# A minibinder on the methionine-rich surface of an ester cyclase

The surface we are concerned with belongs to an ester cyclase from Bacteroidota. It consists of a stretch of helix and its neighbouring loops, where methionines and prolines lie among exposed backbone groups and a few acidic side chains. The binder placed against it was a helical protein of 86 residues.

The target sequence, possibly one domain of the full protein: MKKPLLYLLPLASILWSCGGHDPEHDKMMAEHRTMLAADSARHAGMEQMKQAAQRFYDMWMAGKTDGMEEIVGEKFMSHNPIPGITSTGIQQLKDMIALSSSTFTENKVEDMNMTADGDRVIAHYRWKAVNTGSMGEGMPATNKPIDVYSVDILRFENGKVVEHWGYLEEMKMMQQLGMMPGEDPAAKH

The starting binder sequence: SRAKALKENYGKYKFFFKMFKSKYKSRHGGYISSAVEERYEELKRQLDRYFDQQLEAAADGDEEAEEEAREKMQEVFEEVKALLSQ

Co-folded model of the target and the binder:
């Protein structure tokens, strides 16, 4: 908002019409170019993180883990691992993807909205799938669809994902799957 | 079979117990106090005991006892949900 050098333009114009070099104008223009270059680099870095995040989701939805080391750091950690996963590092993610893909098929991501800032991407999206595998002992496949929203936070180091937080509509998902406890149709009639 | 249906429902309770604990830890930076964890484990033991009672009642054909055990399991479930929603 401060523009004192710009408000001195009439004086600078007089100097320029006399053919003199104005070092203060040159310095101001160099500082402006430096700021524009820094902004451009920051935007490029944010777009690179979003592209890595998009590849992360594409691989997860496909159940694919080969080549994941290109976008995920070896010391990866999820704060919200699928219950029962005890592995660490990138293997934790690979095990989560393997379990997820054995449980849900026909995976689709819709309404993806990514925001990048600093070293983080926030992804808000709609996950659709079909429960075609068991979710554990006493929880056989239901063959019912799910349609829920999720928010993830991905933190990056050196261009790779190293931390993950995931929050989805878990109660809605369980209701869609008929997995709420105390619901025993055979017993109720 | 009736026993199969009861075991599936018990599996749903156990799944939710794990999910509530995981969500609780996530909200608290991976932390769970020993007091909260001990209460959680006590509620898990109660769930297991009521499920055993439910199976016994079903095997005996005692519909009233079976339903009473089901109600107790649901009460324990609501209690663990309340414990871990904070």
């Amino acid at each position: 908002m401060k523009k004192p050098l710009l408000y001195l333009l009439p004086l600078a114009s007089i100097l320029w019409s006399c053919g003199g070099h104005d070092p203060e104008h040159d310095k101001m223009m160099a500082e402006h170019r430096t700021m524009l270059a820094a902004d451009s680099a920051r935007h490029a870095g944010m777009e690179q993180m979003k592209q890595a995040a998009q590849r992360f989701y594409d691989m997860w939805m496909a159940g694919k883990t080969d080549g994941m080391e290109e976008i995920v750091g070896e010391k990866f950690m999820s704060h919200n691992p699928i219950p029962g996963i005890t592995s660490t590092g990138i293997q934790q993610l690979k095990d989560m993807i393997a379990l997820s893909s054995s449980t849900f098929t026909e995976n689709k991501v819709e309404d993806m909205n990514m925001t990048a800032d600093g070293d983080r991407v926030i992804a808000h999206y709609r996950w659709k799938a079909v429960n075609t595998g068991s979710m554990g002992e006493g929880m056989p496949a239901t063959n019912k669809p799910i349609d829920v929203y999720s928010v993830d936070i991905l933190r990056f180091e050196n261009g790779k994902v190293v931390e993950h937080w995931g929050y989805l509509e878990e109660m809605k998902m369980m209701q869609q799957l008929g997995m709420m406890p105390g619901e025993d149709p055979a017993a109720k009639h | 079979s009736r026993a199969k249906a009861l075991k599936e429902n018990y599996g749903k309770y156990k799944f939710f117990f794990k999910m509530f604990k995981s969500k609780y830890k996530s909200r608290h930076g991976g932390y769970i106090s020993s007091a909260v964890e001990e209460r959680y484990e006590e509620l898990k033991r109660q769930l297991d005991r009521y499920f055993d009672q439910q199976l016994e009642a079903a095997a005996d054909g005692d519909e009233e006892a079976e339903e009473e055990a089901r109600e107790k399991m649901q009460e324990v479930f609501e209690e663990v949900k309340a414990l871990l929603s904070q």

All the structures and binding outcomes here came from computation, and none was measured. Each design was compared with its parent sequence, meaning the best one found up to that point.

## The target's tail and methionine patch

We begin in the binder's third helix, where mutating Arg70 to Pro left predicted binding unchanged. The arginine had only grazed target Gly182, and the proline only grazed target Asp184. Proline often disturbs a helix, but there was apparently little interaction here to lose. The parent sequence stayed.

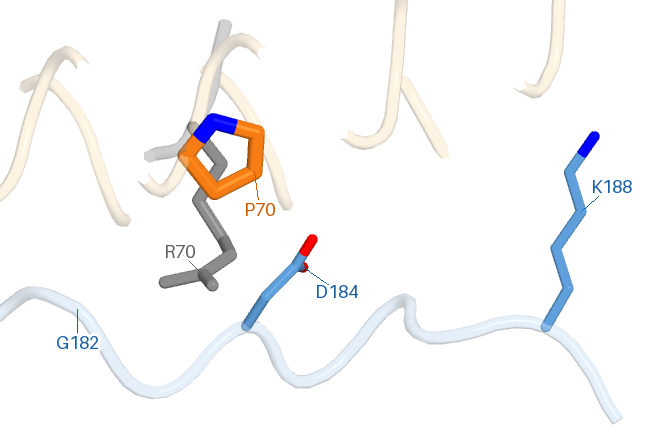
Arg70 to Pro near target Gly182 and Asp184, with the old side chain in gray, the new one in orange and target residues in blue. Dashes in these pictures mark polar contacts in a single prediction; the text goes by what most predictions agree on, which may be fewer bonds.

In the first helix, Phe15 to Val was neither favored nor disfavored by the calculation. The ring had rested against target Met135, Met139 and Met174, whereas valine reached only Met139. The contacts do not explain why this cost nothing. Phe15 was retained.

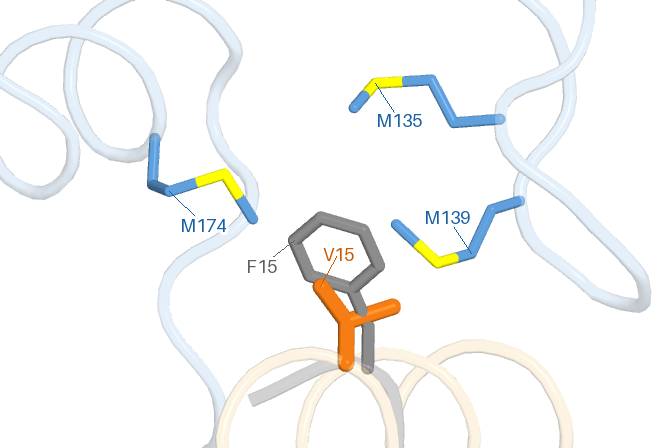
Phe15 to Val beside target Met135, Met139 and Met174.

The next design combined Arg2 to Ala with Phe77 to Tyr, and predicted binding stayed about level. At the start of the first helix, alanine gave up a salt bridge to target Asp184 and contact with Ala187. In the third helix, either ring lay against target Pro181. Neither mutation was kept.

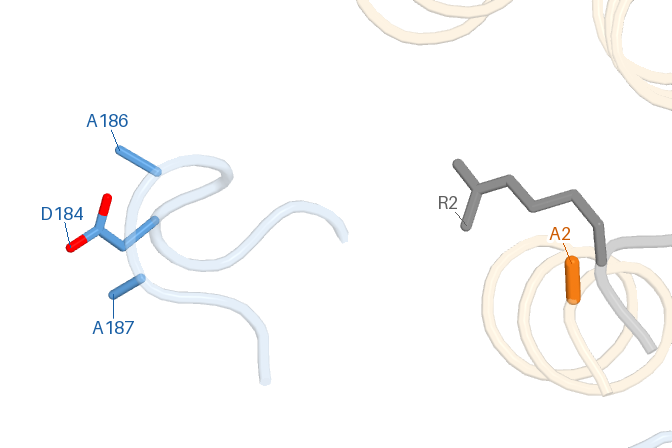
Arg2 to Ala near target Asp184 and Ala187.

Leu6 to Ile, in the first helix, made no appreciable difference to predicted binding and was set aside. Neither side chain had a lasting contact with the target, so moving the branch point presumably went unfelt at the interface.

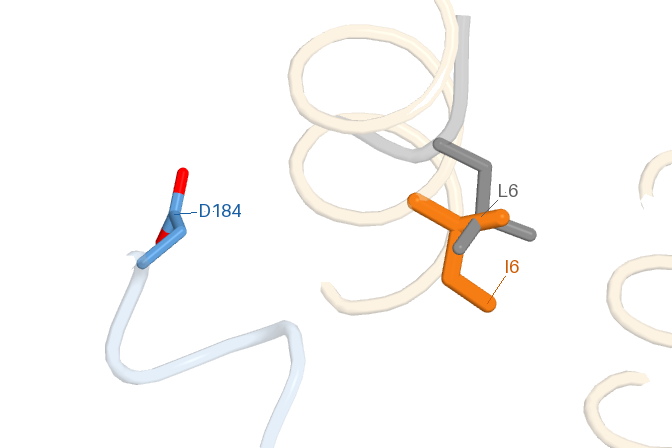
Leu6 to Ile, shown with target Asp184.

Lys18 to Tyr together with Arg70 to Tyr gave a predicted loss. In the parent sequence, Lys18 on the first helix had no steady partner, and Arg70 merely brushed target Gly182. The mutant could not be placed reliably on the target, so we have no contacts to explain the result. Both mutations were dropped.

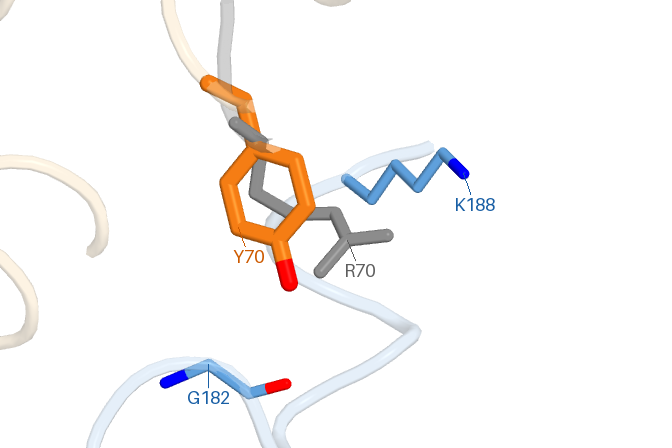
Arg70 to Tyr, shown with target Gly182 and Lys188.

With Asn9 to Asp, in the first helix, predicted binding was improved. Aspartate preserved the hydrogen bond to the backbone of target Gly182 and also settled against Pro181. Meanwhile, binder Arg70 and Gln74 formed hydrogen bonds to the target backbone at Gly182 and Pro181, respectively. One reading is that the carboxylate helped organize nearby binder side chains around this loop. This design became the parent sequence.

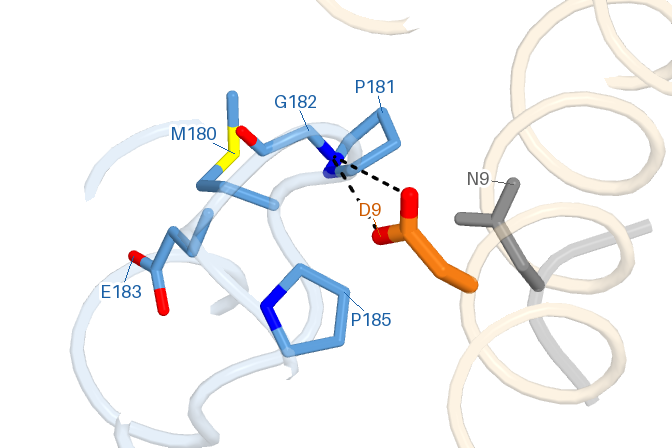
Asn9 to Asp beside target Pro181 and Gly182.

## Along the binder's first helix

Phe16 to Met and Ser26 to Gln came together and produced a large predicted gain. Methionine kept the ring's contacts with target Met171, Met174 and Met180, while letting go of Pro181. Serine had lacked a steady partner, but the longer glutamine lay against target Asn80 and hydrogen-bonded to it and to the backbone of target Pro81. Binder Phe15 also picked up target Met179, and binder Met19 picked up target Met174.

A flexible side chain may have let the helix sit more snugly, and glutamine may have anchored its far end, but we cannot separate the two contributions. Both mutations entered the parent sequence.

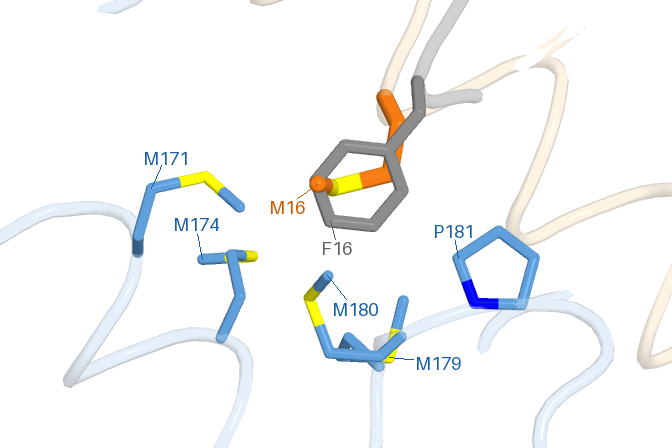
Phe16 to Met among target Met171, Met174, Met180 and Pro181.

Glu8 to Gln, paired with Tyr13 to Phe, was disfavored by the calculation. Position 8 only skimmed the loop around target Pro140 in either form, and the ring at 13 stayed on target Pro181. However, binder Asp9 and Arg70 lost their hydrogen bonds to target Gly182, and binder Lys12 came off target Pro181. The tyrosine hydroxyl may have supported that arrangement, although its removal was not tested alone. The pair was discarded.

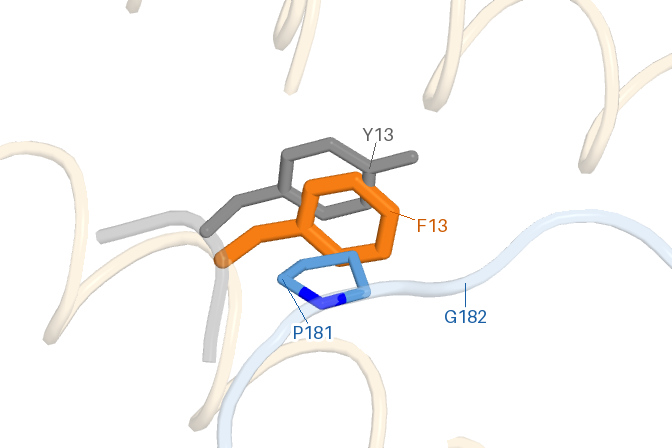
Tyr13 to Phe beside target Pro181 and Gly182.

When Phe15 to Glu was combined with Ser22 to Tyr, predicted binding was sharply reduced. Tyrosine kept serine's contact with target Pro83 and added a hydrogen bond to the backbone of target Pro81. Glutamate, however, held on to target Met139 while losing Met135, Met174 and Met179, and binder Met16, Met19 and Gln74 lost contacts too. A charge among methionines is a plausible cause, though the tyrosine may have contributed. Neither mutation went forward.

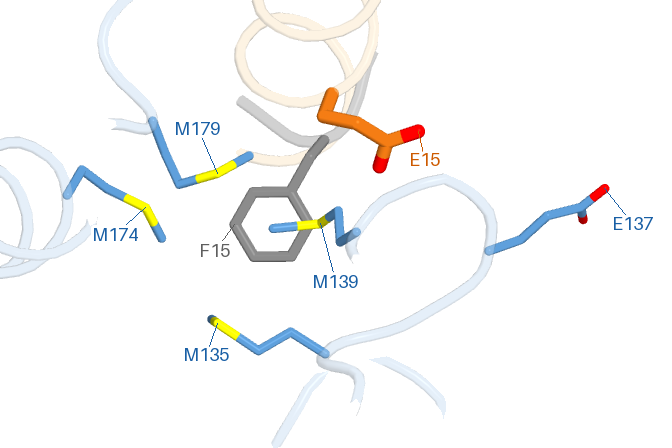
Phe15 to Glu, shown with target Met135, Met139, Met174 and Met179.

Phe15 to Trp, on its own, was predicted to impair binding severely. The indole touched target Met135, Met139 and Met174 and even hydrogen-bonded to the Met135 backbone, but it lost Met179. Elsewhere, binder Met19 left target Met174, binder Phe77 left target Met180, and binder Gln26 lost its bond to target Pro81. The bulkier ring probably shifted the whole interface at a cost that a local hydrogen bond could not repay. Phenylalanine stayed.

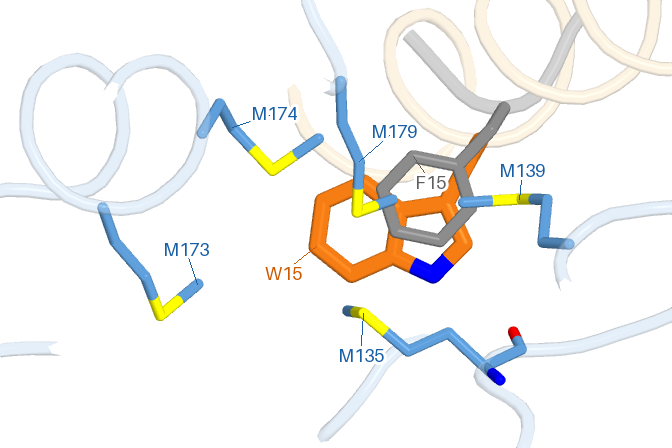
Phe15 to Trp, shown with target Met135, Met139, Met174 and Met179.

## The loops around target Pro181 and Met139

Phe77 to Tyr, this time alone, brought a large predicted loss and was rejected. In this parent sequence, phenylalanine touched target Met180 as well as Pro181, and tyrosine kept only Pro181. Binder Gln26 and Arg70 lost their hydrogen bonds to the target backbone, and binder Glu8 came close to the like-charged target Asp184. The mutation had been tolerated earlier alongside Arg2 to Ala, so perhaps the hydroxyl became costly only once the ring sat against target Met180.

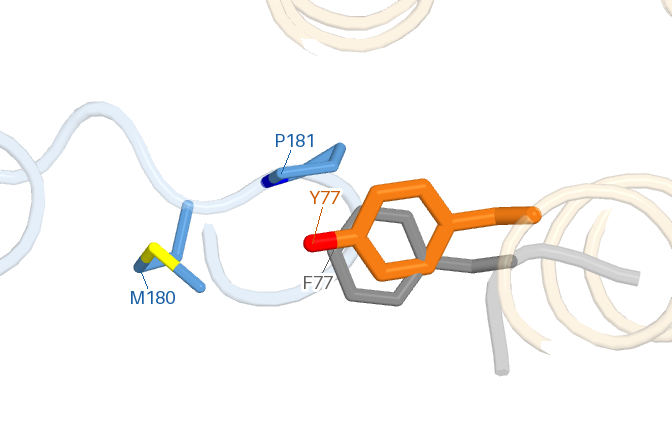
Phe77 to Tyr beside target Met180 and Pro181.

Gly11 to Lys, in the first helix, was favored by the calculation. Glycine had scarcely reached target Met139, whereas lysine lay against it. Binder Phe15 and Lys18 both engaged target Glu137, the latter through a salt bridge, although binder Met16 lost target Met180. Lysine may suit this loop because it offers a hydrocarbon stem to the methionine and a positive charge near the glutamate. This became the new parent sequence.

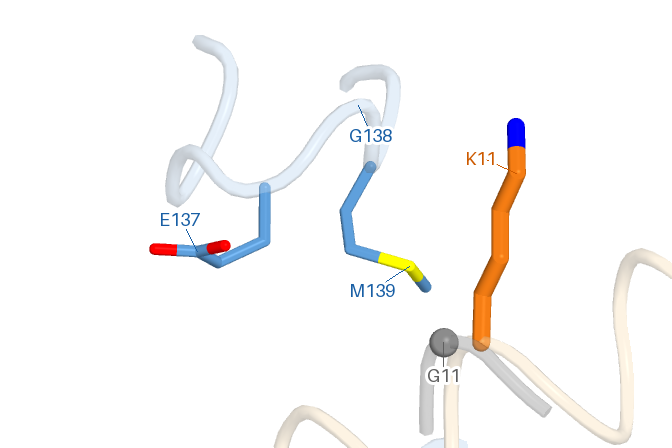
Gly11 to Lys beside target Glu137, Gly138 and Met139.

For Phe15 to Ile, predicted binding was reduced. The ring had been touching target Met135, Glu137 and Met179, while isoleucine touched Met139 and Met179. Binder Lys11 came off target Met139, and the salt bridge from binder Lys18 disappeared. Valine had been tolerated before those lysine contacts existed, which suggests that the ring mattered more once they had formed. Phe15 was kept.

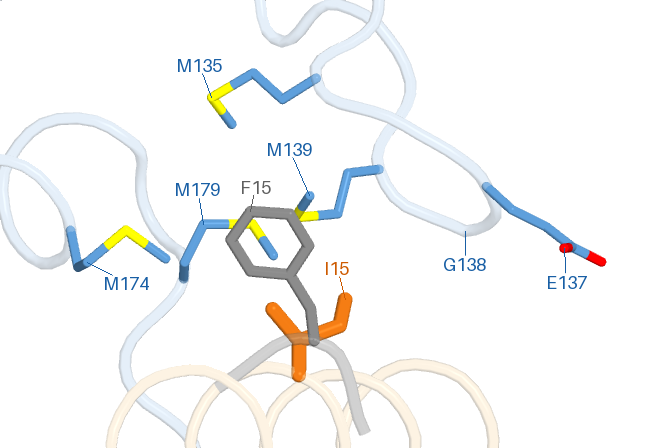
Phe15 to Ile, shown with target Met135, Glu137, Met139 and Met179.

Tyr13 to Phe with Phe20 to Tyr, both in the first helix, was strongly disfavored by the calculation. Position 13 kept target Pro181 but lost Gly182, while position 20 went from a glancing to a firm contact with target Met171. Binder Lys11 lost target Met139, and binder Phe15 lost target Met135 and Glu137. Either mutation could have unsettled the helix, and neither was adopted.

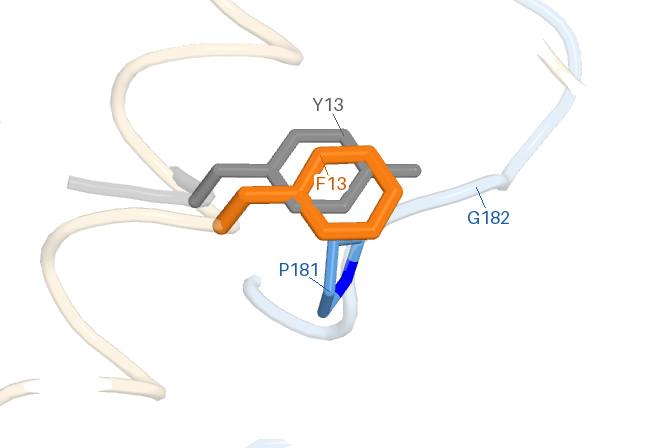
Tyr13 to Phe, shown with target Pro181 and Gly182.

## The binder's third helix

Arg70 to His was predicted to impair binding. By now the arginine hydrogen-bonded to the backbone of target Gly182 and rested on Pro185. Histidine simply touched Gly182, probably because it was too short to do the same work. The earlier tolerance of proline fits this picture, since that parent sequence had no such bond to lose. Arginine remained.

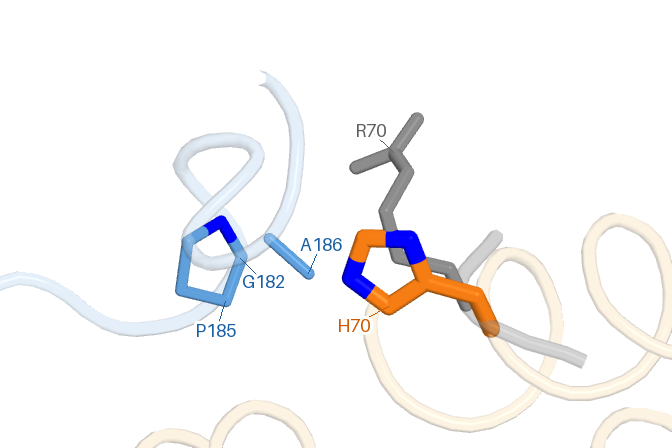
Arg70 to His near target Gly182 and Pro185.

Gln74 to Ile left predicted binding essentially unchanged, so the parent sequence stood. Isoleucine stayed against target Gly182 but could not hydrogen-bond to the Pro181 backbone. New contacts may have compensated, as binder Phe15, Met16 and Arg70 reached target Met139, Met180 and Asp184, respectively.

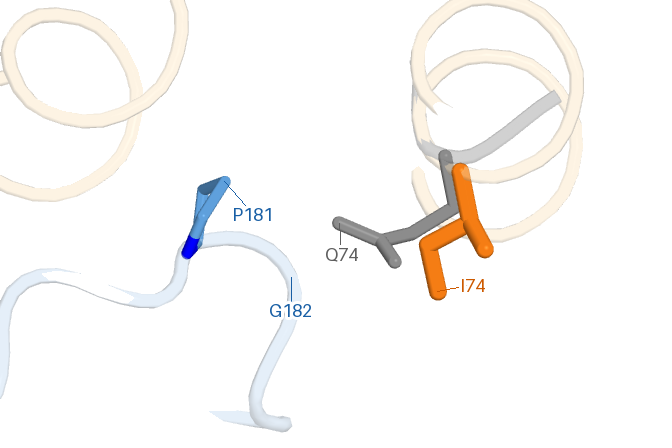
Gln74 to Ile beside target Pro181 and Gly182.

## The interface as a whole

The best design carried Asn9 to Asp, Gly11 to Lys, Phe16 to Met and Ser26 to Gln, and its predicted binding was greatly improved over the start.

Its sequence: SRAKALKEDYKKYKFMFKMFKSKYKQRHGGYISSAVEERYEELKRQLDRYFDQQLEAAADGDEEAEEEAREKMQEVFEEVKALLSQ

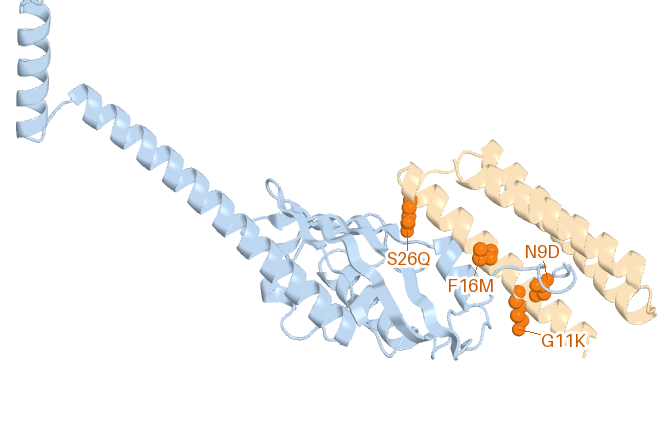
The final complex, with the target in pale blue, the binder in pale orange and the side chains that differ from the start as orange spheres.

So what did this target want from a binder? Across the target's methionines, the predictions favored well-fitted hydrophobic side chains: binder Phe15 and Phe77, accompanied by Met16 and Met19. Along the target backbone at Gly178, Pro181 and Gly182, they favored hydrogen-bonding partners, supplied by binder Asp9, Lys12, Arg70 and the more replaceable Gln74, with Tyr13 alongside.

At the rim, the favored design used long polar side chains. Binder Lys11 lay on target Met139, and binder Lys18 and Lys23 paired with target Glu137 and Glu170. Binder Gln26, whose benefit was seen only together with Met16, reached target Asn80 and Pro81.

Once those contacts were in place, the predictions argued against replacing the ring at binder position 15 with something bulkier or branched, adding a hydroxyl at 77, or shortening the arginine at 70. A charge at 15 and loss of the hydroxyl at 13 also looked unfavorable, though only in paired mutations. Throughout, a new local contact did not ensure a predicted gain, particularly when contacts elsewhere along the helices came undone.